The target was a bacterial acyltransferase.

Target sequence: MRTSGFLRASILWLDGLQLYILTVTGYVPIHVFRKFVYRSFGVKIGTSSSVHWRTRFYSPQKLIIGRNTIIGNDAMLDARNGIIIGNNVSLSMGVWIWTMQHDPQDPDYGITGGCVRIEDYAWISCRVTILPNVRIGRGAVVAAGAVVTKDVPQFAIVAGVPAVVIGERERNLKYQLDFHKPFQ

Starting binder sequence: SENEELLDKLFPMYQPFQKKAKKVLKEARENGESPKELAKKFAKLEKDFIKELDDNGMFKQKGIGRAFVDFVAFLAKGLAAVLLFLYSQ

Structure prediction before any mutation:
Amino acid sequence: MRTSGFLRASILWLDGLQLYILTVTGYVPIHVFRKFVYRSFGVKIGTSSSVHWRTRFYSPQKLIIGRNTIIGNDAMLDARNGIIIGNNVSLSMGVWIWTMQHDPQDPDYGITGGCVRIEDYAWISCRVTILPNVRIGRGAVVAAGAVVTKDVPQFAIVAGVPAVVIGERERNLKYQLDFHKPFQ
Amino acid sequence: SENEELLDKLFPMYQPFQKKAKKVLKEARENGESPKELAKKFAKLEKDFIKELDDNGMFKQKGIGRAFVDFVAFLAKGLAAVLLFLYSQ
């Protein structure tokens, strides 16, 4: 049975083409056109959510975005081990989420990783990096430029590299995000 | 918005077309079908999809909505063309 080698090569080629198409789609200026293409590659996108331009994806079929959620421009969403983003979540520009990485302790350059979960009302500021297997709790705030290596408690405000708790957010969150601008 | 509503109408018609095209490709690989045989099957799928859009009044959209419908029709033809090109390699 030699189909695994041929099948693997074909899958890798199609994955590369998929990545290229999704990257080019990020430059399309009209949001509904982008959203249609993302959904056609398996991204789940809830009502009134937006994915701003130049956002890139790995494994779009394992990416779930809830309702009323904003994905800022120039994001990198590595869903190879799954990304679940809830409702009323705001990702500011340049947010990177990784769910897979090489293990520096593995002499064979092995891979480790885990799902990233971002719960409702979380606010992820500009240029935040979220590492694999992290849960960002409901209503948490991640300050700009932070690198999140561990779970963030609900309503915590975290900052820094690595991110640490520096405060607590107001718990009475009732807003509904619905932001759409042309060329975004 | 009206464009979001149009998206919600178009995607449920496109998704079955996408699934059928992938299924037809898989069967072509399993059966050793020629690229010409696959091309005929894709042409029929494309024709059926365009007819479905027409039957649902999608080509009666105006302005940016019509451009979006035309874009979806273009994507369906593009998907078939890309899959056929890759199969022929």

All structures and binding outcomes described here were predicted by computation, not measured.

## Variant 1: position 18

The first variant had threonine in place of Gln18, in helix 1 of the binder. The glutamine lay against target Ser40 and formed a hydrogen bond to its backbone. Predicted binding was much weaker, and the starting sequence remained the working design. The variant could not be placed reliably on the target. Threonine can also form hydrogen bonds, but it is shorter and probably could not reach the same backbone atom.

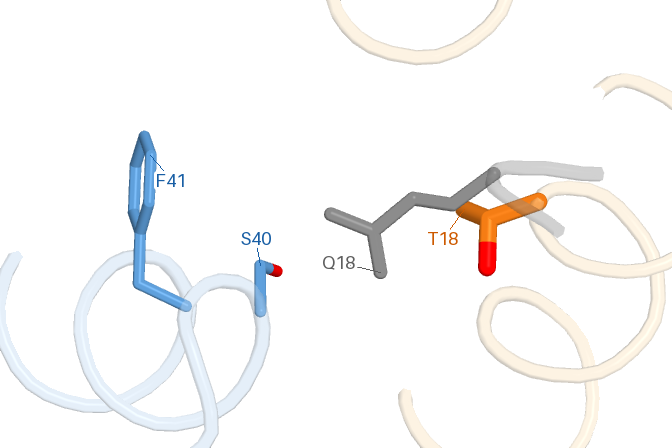
Threonine in place of binder Gln18 near target Ser40 and Phe41, with the old side chain in gray, the new one in orange and target residues in blue. Only one of the repeated predictions is pictured each time, with dashes for its possible hydrogen bonds; some don't hold up in repeat predictions, and the text doesn't count them.

## Variant 2: position 68

Leucine was tried in place of Phe68, in binder helix 3, where the ring had touched target Val32, Phe33 and Phe36. This variant outperformed the start in silico and became the working design. Leu68 kept the contacts with Val32 and Phe33 and gave up Phe36. Elsewhere, binder Leu7 gained contact with target Val32, while binder Tyr14 lost contact with target Ser40. A smaller hydrophobic side chain may have let the binder settle more comfortably against this part of the target helix.

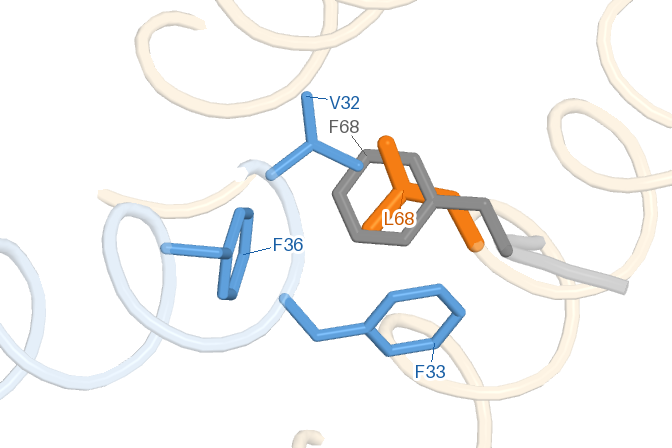
Leucine in place of binder Phe68, with target Val32, Phe33 and Phe36.

## Variant 3: positions 67 and 71

Two mutations were made in binder helix 3: tryptophan in place of Ala67 and tryptophan in place of Phe71. Ala67 only grazed target Phe33, whereas Phe71 rested on target Phe33 and Val37. The pair was predicted to be very harmful and was dropped. No dependable model of the complex emerged. Two bulky indole rings may have crowded the space around Phe33, although this variant could not separate their effects.

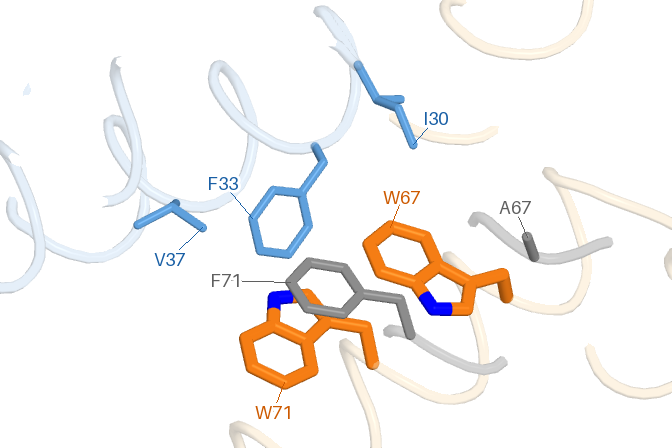
Tryptophans in place of binder Ala67 and Phe71, with target Ile30, Phe33 and Val37.

## Variant 4: position 71

Tryptophan in place of binder Phe71 was then tried alone, again changing the ring that met target Phe33 and Val37. It underperformed the working design by a wide margin in silico and was not kept. The binding mode was again uncertain. This mutation was therefore enough to cause a large loss, perhaps because the site had room for a phenyl ring but not for an indole. The effect of tryptophan at binder position 67 remained unknown.

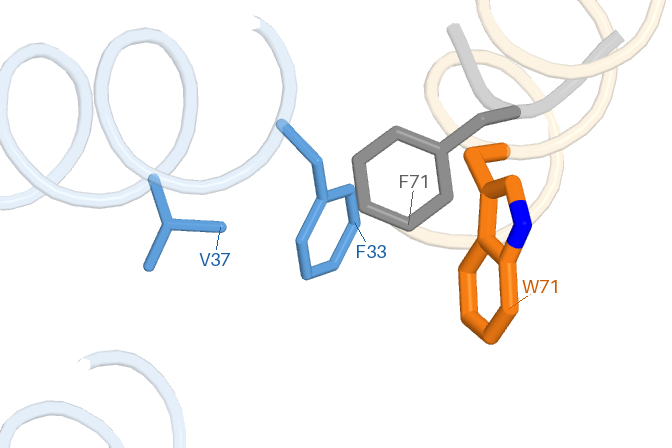
Tryptophan in place of binder Phe71, with target Phe33 and Val37.

## Variant 5: position 11

This variant carried valine in place of Phe11, a residue of binder helix 1 that lay across target Phe36, Arg39 and Ser40. It was expected to be a much weaker binder, so Phe11 stayed. Val11 still touched Phe36 and Arg39 but no longer reached Ser40. Binder Leu10 came into contact with target Phe36, and binder Tyr14 and Gln18 gained packing against target Ser40. These additions evidently did not compensate, which suggested that the broad surface of the aromatic ring mattered. Valine's low preference for helices may have added to the cost.

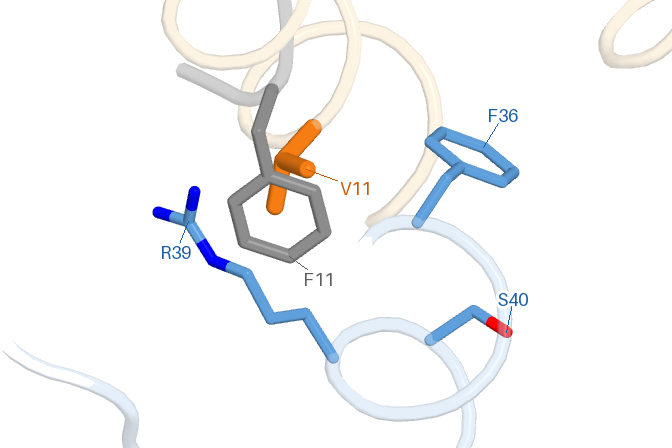
Valine in place of binder Phe11, with target Phe36, Arg39 and Ser40.

## Variant 6: position 86

Isoleucine was put in place of Leu86, which sat near the end of binder helix 3 and touched target Leu14. Predicted binding was about the same, and the working design kept its leucine. Ile86 made no consistent contact with the target, so the contact with Leu14 appeared to contribute little in this design.

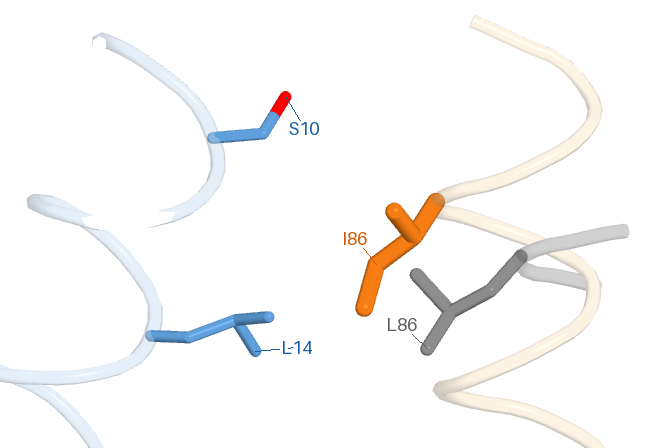
Isoleucine in place of binder Leu86, with target Ser10 and Leu14.

## Variant 7: positions 10 and 11

Binder helix 1 received lysine in place of Leu10 and leucine in place of Phe11. Leu10 had only a marginal contact with target Phe36, while Phe11 covered target Phe36, Arg39 and Ser40. The combination was computed to be strongly unfavorable and was set aside. It gave no trustworthy arrangement from which to read contacts. Loss of the ring at position 11 would fit the valine result, but a charged lysine beside a hydrophobic patch could also have been responsible.

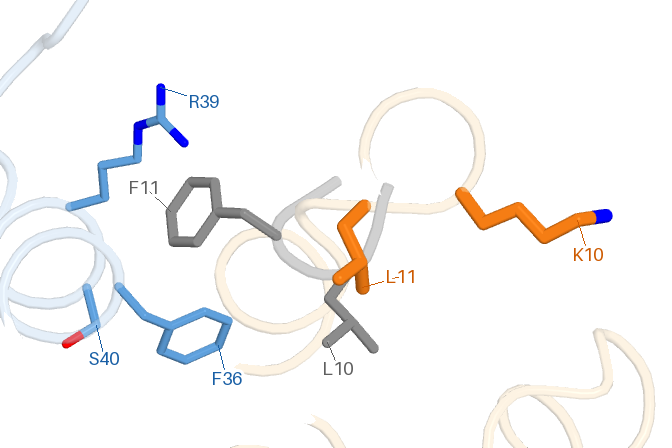
Lysine in place of binder Leu10 and leucine in place of Phe11, laid onto the earlier design's pose beside target Phe36, Arg39 and Ser40.

## Variant 8: positions 4 and 68

Arginine in place of Glu4, in binder helix 1, was combined with isoleucine in place of Leu68, in helix 3. Glu4 formed a salt bridge with target Lys35, hydrogen-bonded to target His31 and touched target Val32. Leu68 lay against target Val32 and Phe33. Predicted binding was far weaker, and neither mutation was carried forward. The position of the binder on the target was left unresolved. Arginine may have been repelled by Lys35, or the β-branched isoleucine may have fitted poorly where leucine had been.

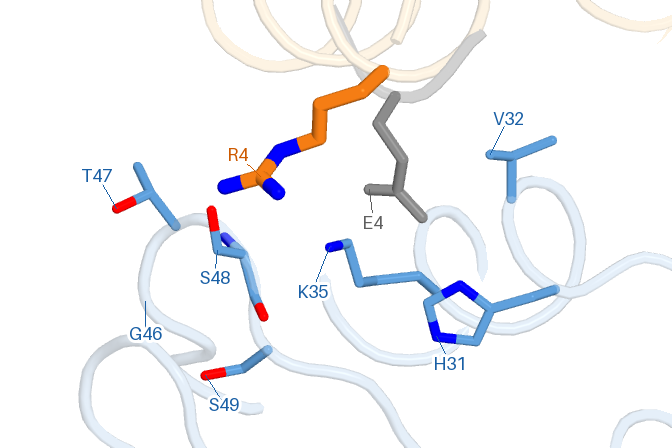
Arginine in place of binder Glu4, laid onto the earlier design's pose, with target residues including His31, Val32 and Lys35.

## Variant 9: positions 75 and 86

This variant had phenylalanine in place of Leu75 and isoleucine in place of Leu86, both in binder helix 3. Leu75 had touched target Phe36, and Leu86 target Leu14. The result was expected to be a much stronger binder, and both mutations entered the working design.

Phe75 kept the contact with target Phe36 and extended to Val37 and Ser40. Binder Ile86 now met target Ser10 and Leu14, and binder Phe71 gained contact with target Phe36. Because the isoleucine alone had made no clear difference, Phe75 was the likelier source of the gain, though the two may have cooperated. Its ring probably filled space along the target helix that leucine had left open.

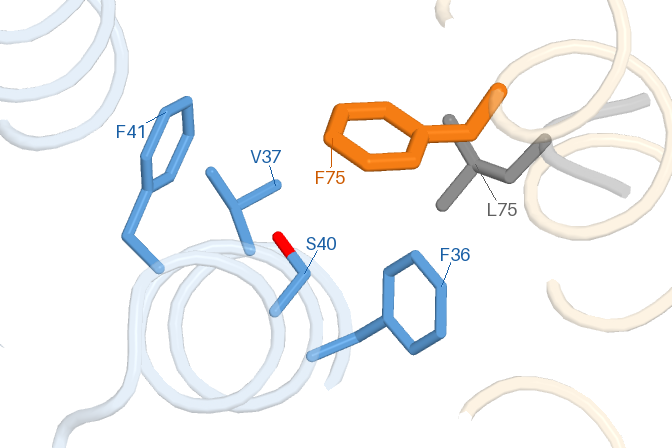
Phenylalanine in place of binder Leu75, with target Phe36, Val37, Ser40 and Phe41.

## Variant 10: positions 7 and 18

Valine in place of Leu7 was paired with glutamate in place of Gln18, both in binder helix 1. Leu7 nestled among target Val32, Lys35 and Phe36, and Gln18 hydrogen-bonded to the backbone of target Ser40. The variant greatly underperformed in silico and was discarded.

Val7 kept Val32 and Phe36 but lost Lys35, and Glu18 only brushed Ser40, without the hydrogen bond. Binder Phe71 lost its contact with target Phe36, while binder Asp8 gained a salt bridge to target Lys35. A charged glutamate cannot donate a hydrogen bond to a backbone carbonyl as glutamine can, which may explain the loss, but the shorter valine could have shared the blame.

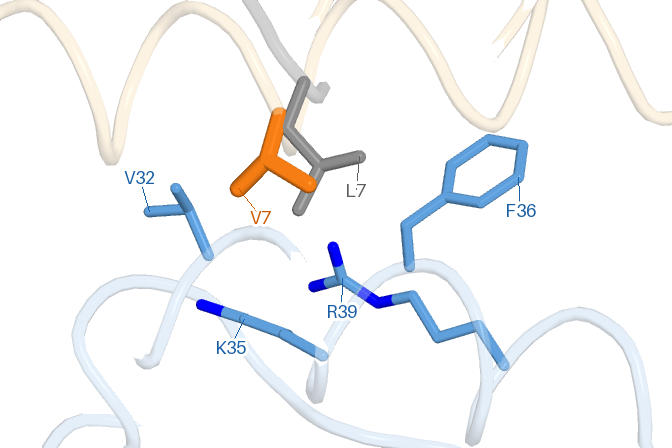
Valine in place of binder Leu7, with target Val32, Lys35, Phe36 and Arg39.

## Variant 11: position 1

Aspartate was tried in place of Ser1, in the loop at the binder's N-terminus, which had no lasting contact with the target. The mutation was predicted to be harmless but brought no gain, and it was not adopted. Asp1 also stayed clear of the target, so its charge presumably had little to act on.

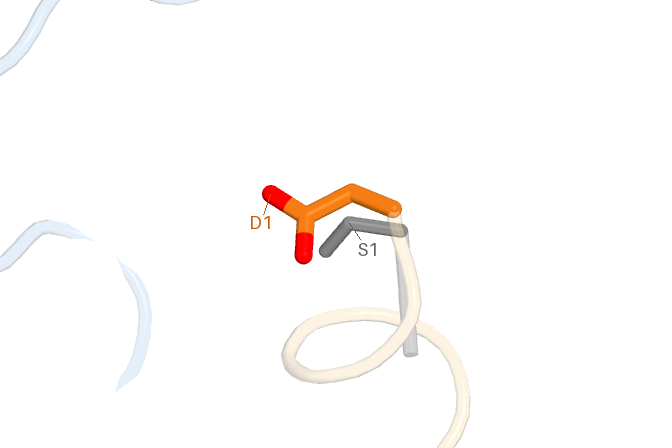
Aspartate in place of binder Ser1, with no target residue close enough to be drawn.

## Variant 12: position 9

This variant had arginine in place of Lys9, a residue of binder helix 1 that did not engage the target. Predicted binding was essentially unchanged, and lysine was retained. Arginine found no regular partner on the target either. Exchanging one positive side chain for another outside the interface probably altered little.

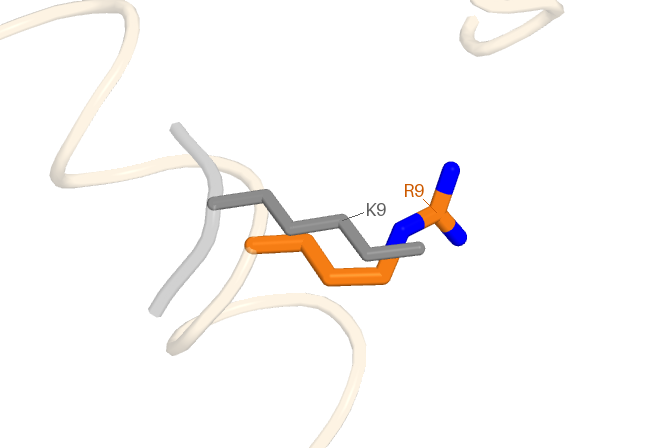
Arginine in place of binder Lys9, with no target residue near enough to appear.

## Variant 13: position 72

Alanine was put in place of Val72, which touched target Phe36 from binder helix 3. The variant performed on a par with the working design in silico, and valine stayed. Ala72 still reached Phe36, and binder Leu10 gained a contact with the same ring. A methyl group seemed to be sufficient at this position.

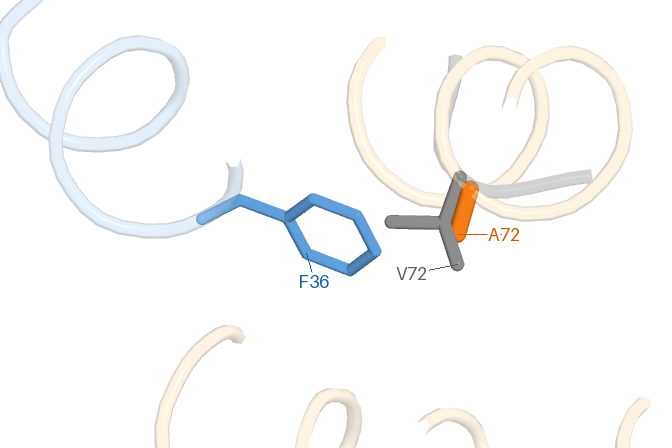
Alanine in place of binder Val72, with target Phe36.

## Variant 14: positions 18 and 87

Threonine in place of Gln18, in binder helix 1, came together with phenylalanine in place of Tyr87, in helix 3. Gln18 supplied the hydrogen bond to the backbone of target Ser40, and Tyr87 made only glancing contact with target Phe6. The pair was computed to be highly unfavorable and was rejected. No convincing bound structure was obtained. Threonine at position 18 had caused a large predicted loss on its own in the starting design, making it the likely cause here, while the effect of Phe87 could not be judged.

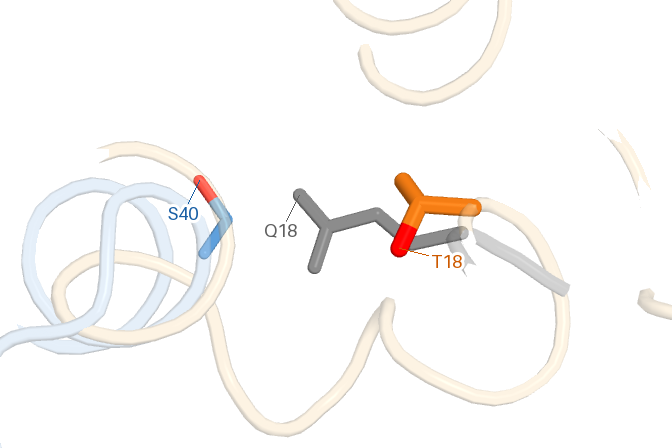
Threonine in place of binder Gln18, laid onto the earlier design's pose beside target Ser40.

## Variant 15: positions 11 and 18

Binder helix 1 carried aspartate in place of Phe11 and histidine in place of Gln18. Phe11 had spanned target Phe36, Arg39 and Ser40, and Gln18 had bonded to the Ser40 backbone. These mutations were predicted to be very harmful, leaving the working design as it was. Asp11 formed a salt bridge with Arg39 but lost the packing of the ring, and His18 only skimmed Ser40. The new charge pair apparently could not make up for losing both hydrophobic contact and the hydrogen bond, though the share of each mutation was unclear.

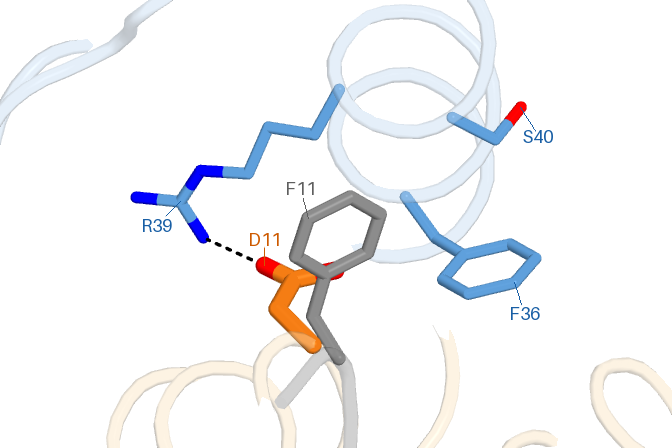
Aspartate in place of binder Phe11, with target Phe36, Arg39 and Ser40.

## Variant 16: positions 8 and 18

This variant had leucine in place of Asp8 and isoleucine in place of Gln18, both in binder helix 1. Asp8 formed a salt bridge with target Arg39, and Gln18 a hydrogen bond with the backbone of target Ser40. It was expected to be a far weaker binder and was not taken forward. The modelled complex was too uncertain to interpret. Neither hydrocarbon side chain could reproduce the polar interaction it replaced, so either mutation, or both, may have caused the loss.

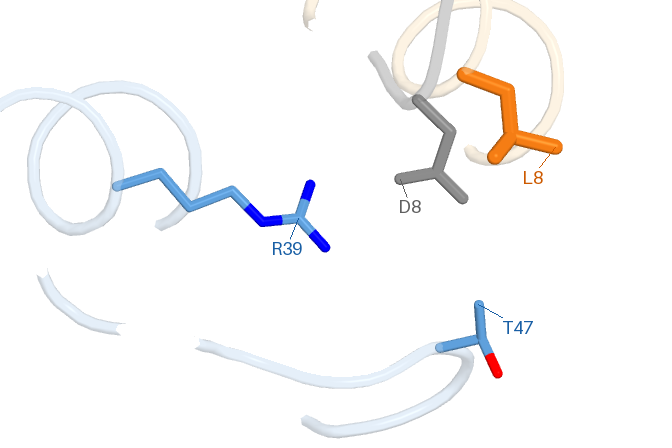
Leucine in place of binder Asp8, laid onto the earlier design's pose, with target Arg39 and Thr47.

## Variant 17: positions 4 and 29

Serine in place of Glu4 was combined with methionine in place of Arg29, toward opposite ends of binder helix 1. Glu4 engaged target His31, Val32 and Lys35, while Arg29 lightly touched target Leu7 and Ser10. Together they were computed to be neutral, and neither was kept. Ser4 made a hydrogen bond to Lys35 instead of the salt bridge and lost the other contacts, and Met29 settled against target Leu7. Either the glutamate's interactions were dispensable or the methionine offset their loss.

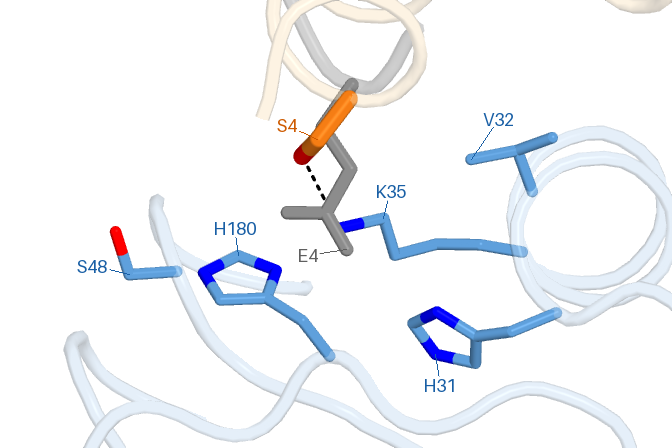
Serine in place of binder Glu4, with target His31, Val32, Lys35, Ser48 and His180.

## The best design and what the predictions favored

Variant 9 was the best design overall, with predicted binding much stronger than that of the start and a confidently modelled interface. It carried leucine in place of Phe68, phenylalanine in place of Leu75 and isoleucine in place of Leu86.

Final binder sequence: SENEELLDKLFPMYQPFQKKAKKVLKEARENGESPKELAKKFAKLEKDFIKELDDNGMFKQKGIGRALVDFVAFFAKGLAAVLLFIYSQ

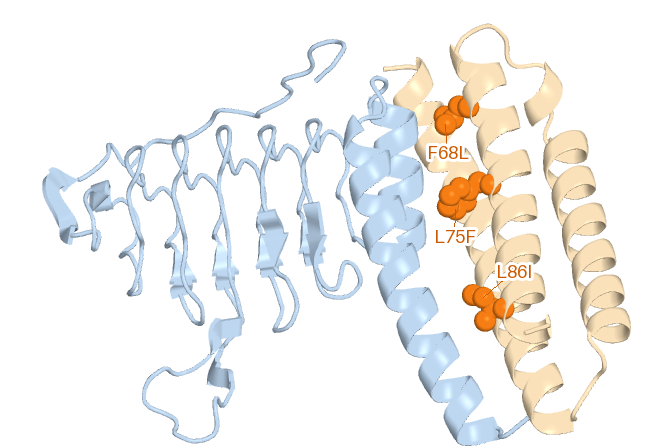
The whole final complex, with the target in pale blue, the binder in pale orange and the side chains that differ from the start as orange spheres.

The predictions favored a closely fitted hydrophobic surface on binder helices 1 and 3, centered on target Phe36 and extending over Val32, Phe33 and Val37. On the binder, phenylalanine was preferred at positions 11 and 71 and most likely at 75, while leucine did better than phenylalanine at 68. Binder Leu7 and Tyr14 completed this surface, although neither was tested alone. Position 72 accepted valine or alanine, and position 86 leucine or isoleucine.

Among the polar residues, the predictions most clearly favored binder Gln18, with its hydrogen bond to the backbone of target Ser40. Every variant that replaced it fared much worse, though only threonine was tried alone. Binder Glu4 and Asp8 complemented target Lys35 and Arg39, but the evidence for needing them was weaker, and serine at position 4 was tolerated alongside Met29.

The clearest things to avoid in the binder were a small side chain such as valine at position 11, a shorter one such as threonine at 18, and tryptophan at 71. Arginine at 4, valine at 7, leucine at 8, lysine at 10 and isoleucine at 68 were also suspect, but each appeared only as half of a pair predicted to be harmful.